# Substitutions in a minibinder against histidine triad nucleotide-binding protein

The target is histidine triad nucleotide-binding protein from Actinomycetes.

Target sequence: MTPGGRVRLHRRRRRRHLRVAPVPYDPCYPNTGGTVSADADCLFCKIAGGQIPADVVRESEHTLAFRDISPQAPTHVLVIPREHHRDVASLAAAAPGTLAELVREAAAVAAGEGIEAYRLVFNTGSEAGQSVFHVHGHVLGGRAMTWPPG

Starting binder: SNLPKRLMRLLLKLQEAGAGDLMNRMIKKYLEFAKKAGGEEPSEESEAEIDKKMDEIQEELEEIKAQ

A model of the two together, with the target as the first chain:
Amino acid sequence: MTPGGRVRLHRRRRRRHLRVAPVPYDPCYPNTGGTVSADADCLFCKIAGGQIPADVVRESEHTLAFRDISPQAPTHVLVIPREHHRDVASLAAAAPGTLAELVREAAAVAAGEGIEAYRLVFNTGSEAGQSVFHVHGHVLGGRAMTWPPG
Amino acid sequence: SNLPKRLMRLLLKLQEAGAGDLMNRMIKKYLEFAKKAGGEEPSEESEAEIDKKMDEIQEELEEIKAQ
């Protein structure tokens, strides 16, 4: 075995993520950690913190549900994590238990509204209609839902 | 009595426009209003003051968008 060439090169060790600490990496978003939510740049962080009023319909340990101010259906409620995550994929990666809780709370919203059918919609990115970059699930119901969805 | 809805609509417009400075100013004024109320019914003068501020912020937003 000629270990000289391969063993002497620790290029692989340099890029191995194991125990490699000094990656200042927010698992969901490298530049947004608590710093974004500590500033007034996120409306939904301020709603979750109670600084800005909302028509809250349900609360749970890690989520909050409140009515959309421009409803697109007889039931239009937003369910958000209390912690700041940019979009649903980021939430799923960082806190899958909170995403599961959010989905259960969406179902509970529908039950509390007395509706049997609803859509749970997460918009990701501005071209998909996301204007607040704090994940929120739209619970839409109380009428027939159609295709196309947008 | 529609203050929460008016405020939220304005803040959403400001966030969508990337007008963070205006949004921070509006939120600061609202928090001052809420602190003065102290959980009591706000006076007509106090509500008029916050409504006027919202109008001013909306006007500034429109000026920025017209650039």

All structures and binding outcomes here are computed predictions, not measurements.

## L to I at position 11, I to H at position 27

Q: How is this mutant expected to bind relative to the starting design?

A: Likely far worse. Originally, binder L11 in helix 1 meets target L43 and I52, while I27 in helix 2 meets target K46 and I52. The mutant cannot be placed reliably. Altered branching or added polarity could disturb this largely hydrophobic patch. The template, meaning the best design so far, stays unchanged.

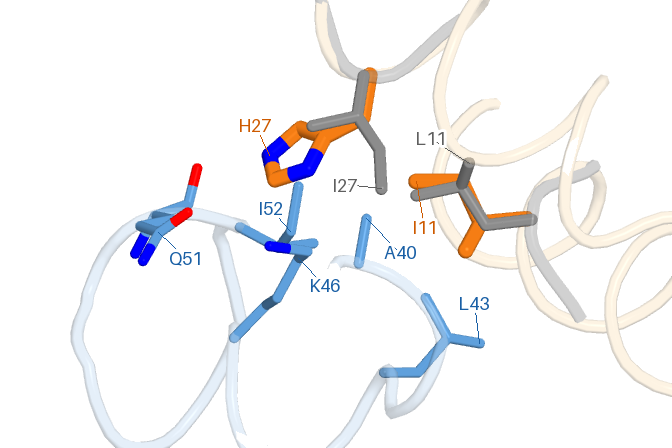
Binder I11 and H27, overlaid on the earlier pose near target L43, K46 and I52, with old side chains gray, new ones orange and target residues blue. Only one of the repeated predictions is pictured each time, with dashes for its possible hydrogen bonds; only those that persist from model to model count as bonds in the text.

## M to L at position 8, E to P at position 41

Q: Does this pair raise predicted binding?

A: It does, and the mutant becomes the template. Binder M8 in helix 1 touches target I47 and I69, whereas L8 touches L43 and I47. Leucine may fit these helical target residues better, or proline may stiffen the binder's loop, where position 41 makes no lasting contact. Their effects cannot be separated.

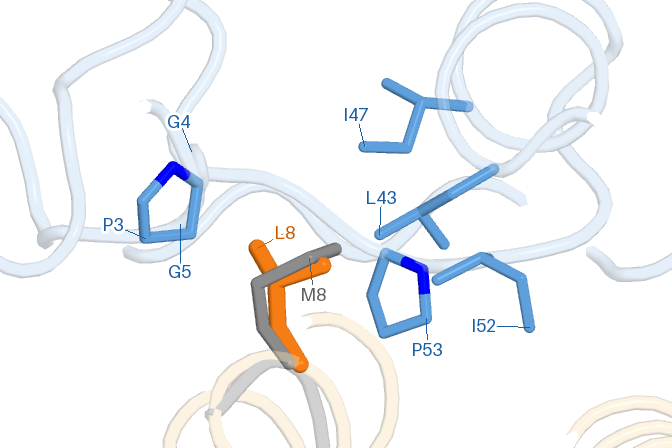
M to L at position 8, with the old binder overlaid on the new pose near target L43 and I47.

## L to F at position 7, M to F at position 23

Q: Are these substitutions favourable or unfavourable for binding?

A: Strongly unfavourable, by prediction, so neither is kept. Binder L7 in helix 1 rests on target P53, and M23 in helix 2 on target D41. The mutant has no dependable pose, perhaps because one or both rigid rings crowd the interface.

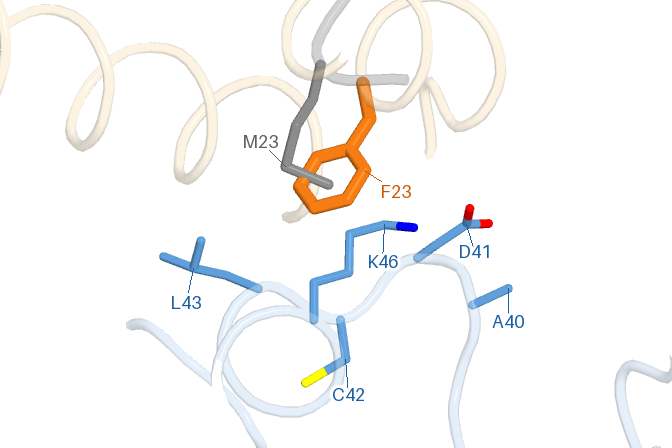
M to F at position 23, near target D41, L43 and K46.

## G to V at position 20, P to F at position 42

Q: What binding outcome is expected against the template?

A: Likely improved, and both carry forward. Unlike glycine, binder V20 in helix 2 settles against target D41, and binder L12 also gains target I69. Binder loop position 42 has no stable contact before or after. Valine's added surface is a plausible cause, though it is not tested alone.

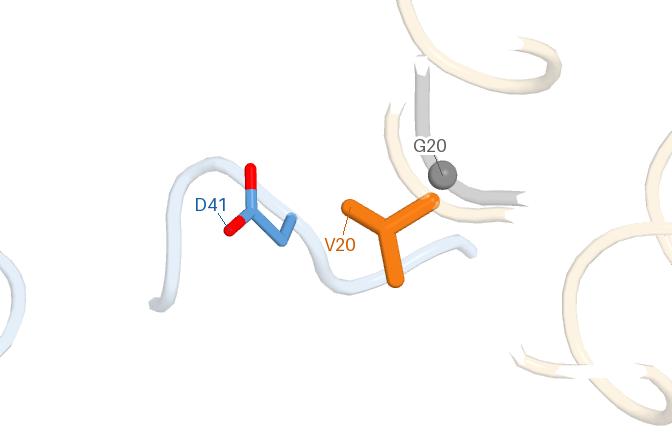
G to V at position 20, beside target D41.

## Y to R at position 30

Q: Does arginine raise modelled binding?

A: It doesn't; it lowers it sharply and is discarded. Binder Y30 in helix 2 lies against target I52 and P53, while the mutant finds no convincing placement. A flexible, charged side chain probably covers this nonpolar loop less well than a ring.

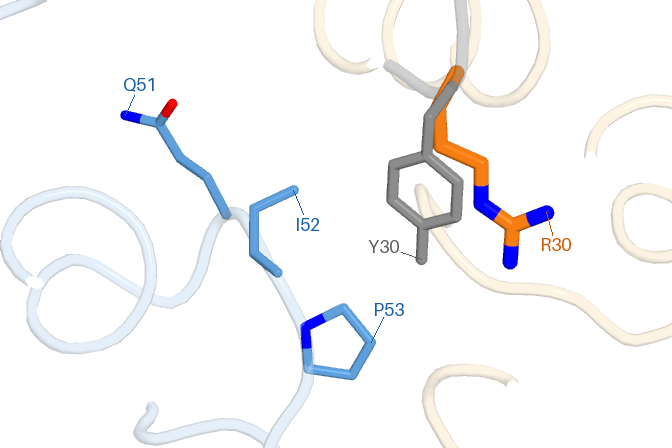
Y to R at position 30, overlaid on the earlier pose near target Q51, I52 and P53.

## A to L at position 34

Q: Is leucine here favourable or unfavourable?

A: Very unfavourable for predicted binding, so alanine stays. Neither residue at this helix 2 position holds a target contact. Elsewhere, binder Q15 gains packing against target L43, but L12 loses target I69 and Y30 loses target I52. These small changes do not explain so large a drop.

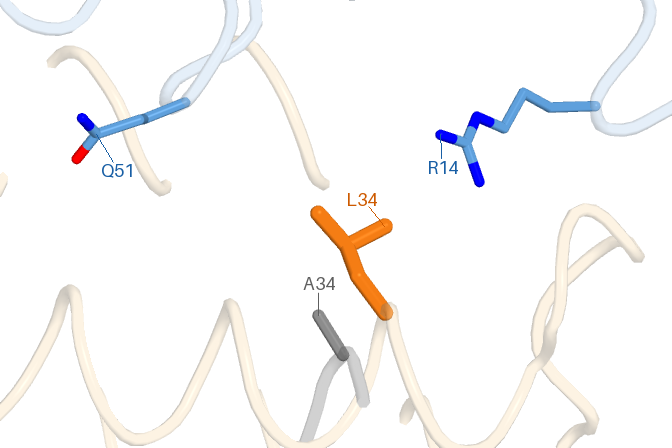
A to L at position 34, with target R14 and Q51.

## L to F at position 7, Q to A at position 15

Q: How should this mutant's binding compare with the template's?

A: Likely much impaired, and the template stands. Binder L7 only grazes target I52 and P53, while Q15 in helix 1 hydrogen-bonds to the target's L43 backbone and touches V132. The mutant's pose is uncertain. Alanine's side chain cannot make that bond, but phenylalanine may share the blame.

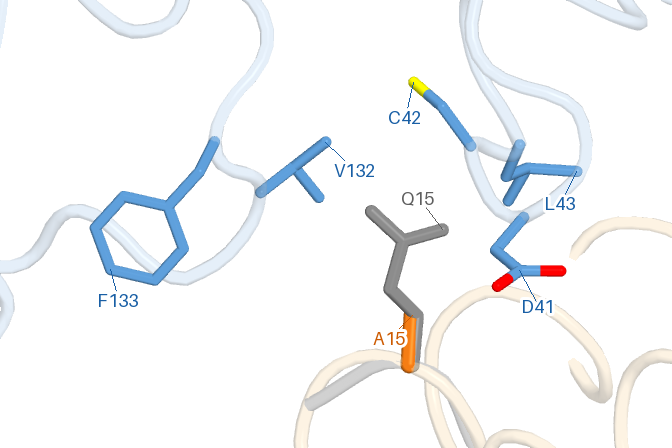
Q to A at position 15, overlaid on the earlier pose near target L43 and V132.

## P to E at position 4

Q: Does glutamate raise computed binding?

A: No, it lowers it greatly, so proline remains. Binder P4, early in helix 1, sits against target P53; the mutant has no reliable docking arrangement. A compact nonpolar ring probably suits that spot better than a carboxylate.

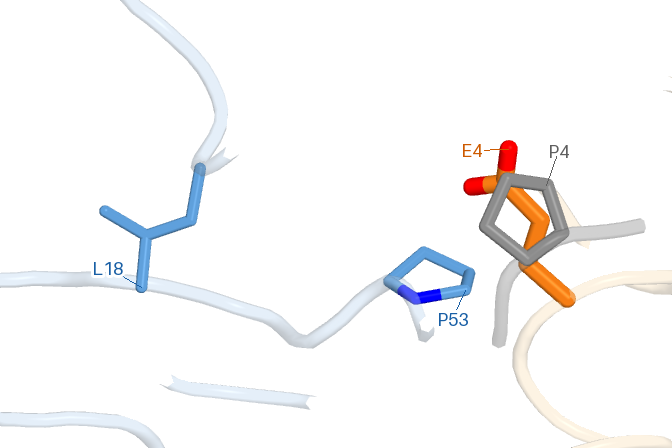
P to E at position 4, with target L18 and P53.

## L to A at position 12

Q: Is this substitution favourable or unfavourable?

A: It is predicted to be highly unfavourable and is dropped. Binder L12 in helix 1 reaches target L43 and I69. With alanine, no clear pose emerges, suggesting that a methyl group is too short to span these hydrophobic residues.

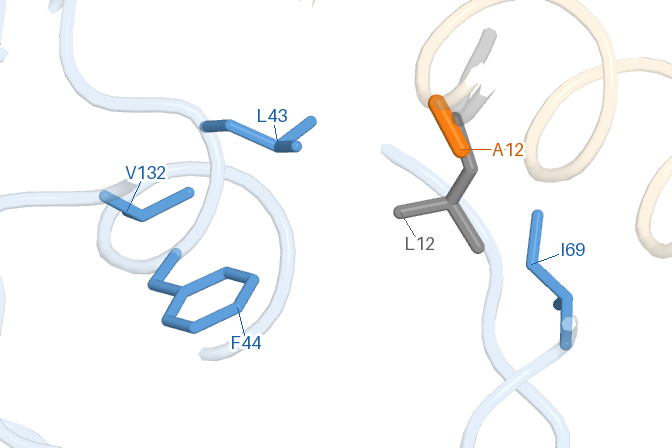
L to A at position 12, near target L43, F44, I69 and V132.

## L to G at position 7

Q: What is glycine's expected effect on binding?

A: Likely a severe loss, so leucine stays. Although binder L7 merely brushes target I52 and P53, the mutant cannot be positioned with confidence. Glycine may loosen helix 1 or remove support within the binder.

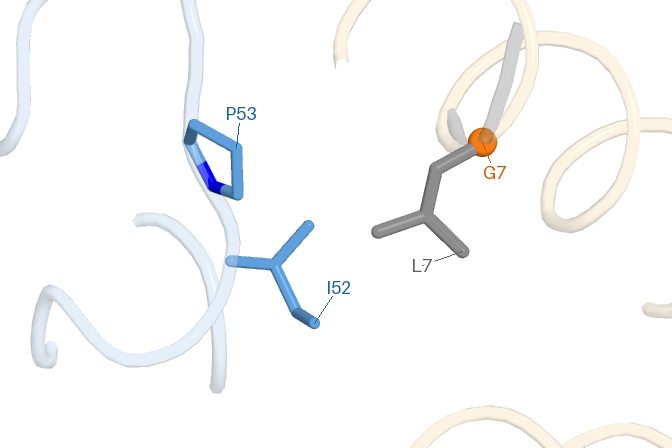
L to G at position 7, overlaid on the earlier pose near target I52 and P53.

## Q to E at position 58, I to L at position 64

Q: Do these substitutions raise predicted binding?

A: They don't; it is about flat, and neither is adopted. Both positions lie in binder helix 3, without persistent target contacts before or after. Binder L7 gains packing against target P53, with no evident benefit.

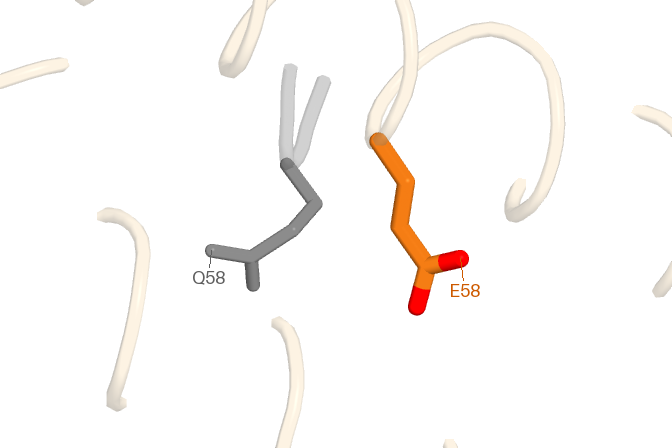
Q to E at position 58, with no target residue near enough to draw.

## L to K at position 7

Q: Is lysine favourable or unfavourable here?

A: Strongly unfavourable in the prediction, leaving the template unchanged. Binder L7's light touch on target I52 and P53 gives way to an unresolved pose. Lysine forms helices readily, so together with the glycine result, this suggests that leucine's nonpolar bulk matters.

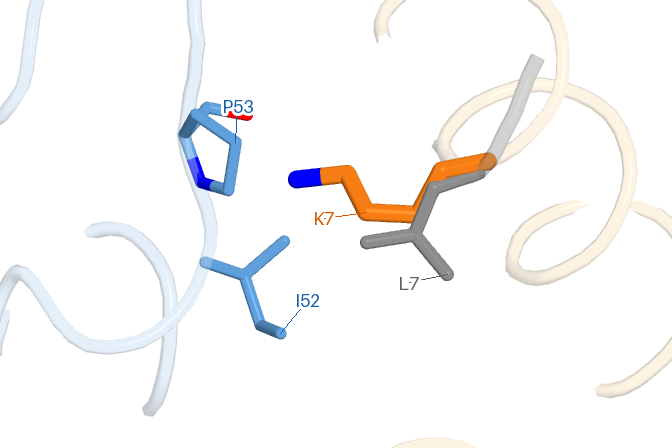
L to K at position 7, overlaid on the earlier pose near target I52 and P53.

## I to A at position 27

Q: How is this mutant expected to bind relative to the template?

A: Likely better, and it becomes the template. Binder A27 still meets target K46 and I52. Binder N24 gains a hydrogen bond to target K46 and L7 settles onto target P53, although L12 loses target I69 and Y30 loses target I52. The smaller side chain may let helix 2 seat more comfortably.

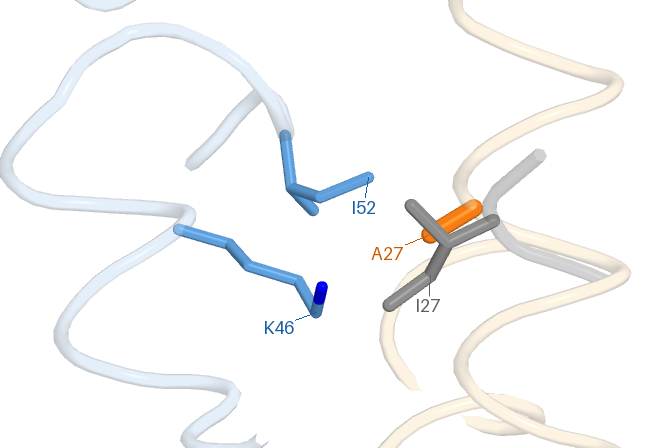
I to A at position 27, beside target K46 and I52.

## P to E at position 4, with A27 present

Q: Does glutamate raise modelled binding on this template?

A: It doesn't; it again lowers it steeply and is rejected. Binder E4 keeps proline's contact with target P53, but the binder shifts, and its L8 trades target L43 for I69. Simply touching P53 appears insufficient; proline's shape may help set the pose.

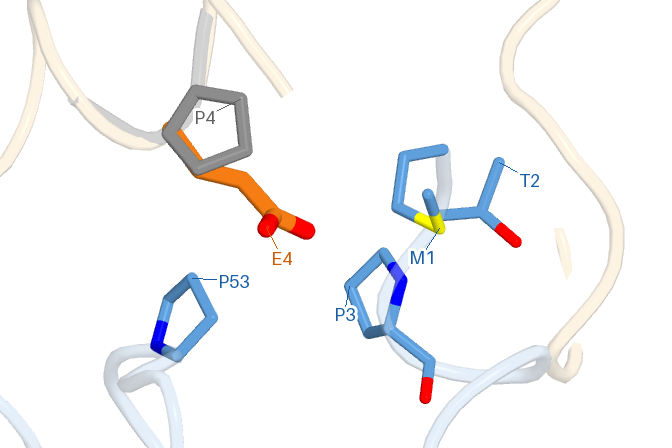
P to E at position 4, with the old binder overlaid on the new pose near target P3 and P53.

## L to I at position 7, Q to Y at position 15

Q: Is this pair favourable or unfavourable?

A: Very unfavourable for expected binding, so neither carries forward. Binder I7 only skims target P53, where leucine packs. Y15 still touches target L43 and V132, but hydrogen-bonds to the backbone of F133 instead of L43. Binder L8 loses target L43, while Y30 regains target I52. A weaker hold on L43 or P53 could be responsible.

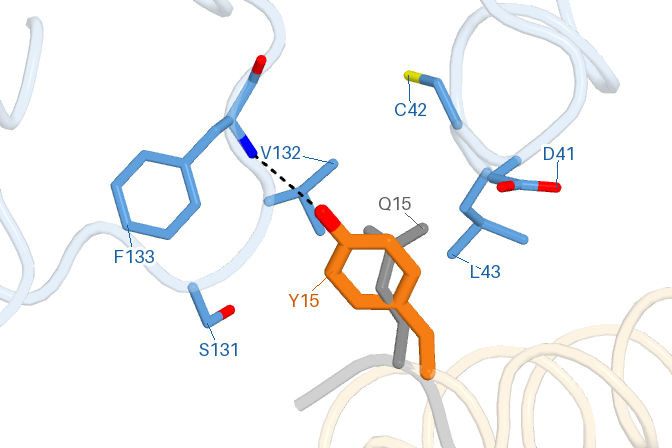
Q to Y at position 15, near target L43, V132 and F133.

## I to L at position 64

Q: What binding outcome is expected from this substitution alone?

A: Likely comparable to the template, which is retained. The pose moves, but neither side chain in helix 3 engages the target consistently.

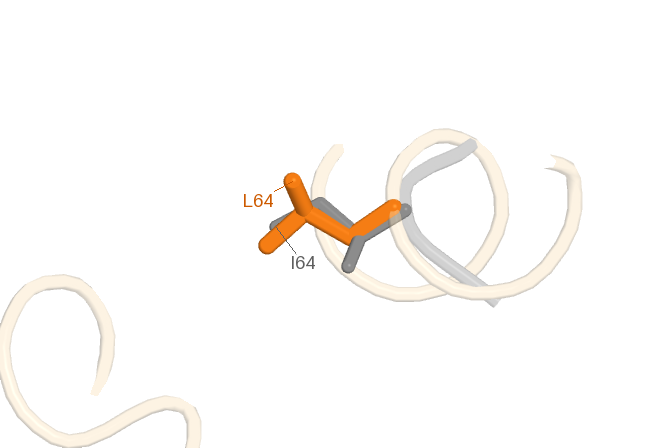
I to L at position 64, with the old binder overlaid on the new pose and no target residue nearby.

## What the target wants from a binder

The best design carries L8, V20, A27, P41 and F42. It is predicted to bind far better than the start, with a confidently modelled interface.

Final binder: SNLPKRLLRLLLKLQEAGAVDLMNRMAKKYLEFAKKAGGEPFSEESEAEIDKKMDEIQEELEEIKAQ

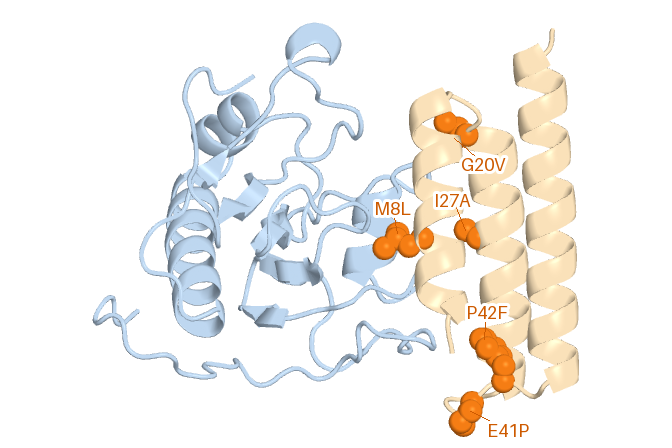
The final complex, with the target pale blue, the binder pale orange and side chains changed from the start as orange spheres.

The predictions favour leucines at binder positions 8, 11 and 12 around target L43, with binder P4, L7 and aromatic Y30 against target P53. Polar side chains add hydrogen bonds: binder Q15 to the target's L43 backbone, E16 to S131, and N24 to D41 and K46, though E16 and N24 are never varied. In helix 2, they favour small alanine at position 27, with V20 and M23 against target D41.

They disfavour glutamate at position 4, glycine or lysine at 7, alanine at 12, arginine at 30 and leucine at 34. Replacing L11, Q15 or M23 also looks risky, although that evidence comes only from paired substitutions.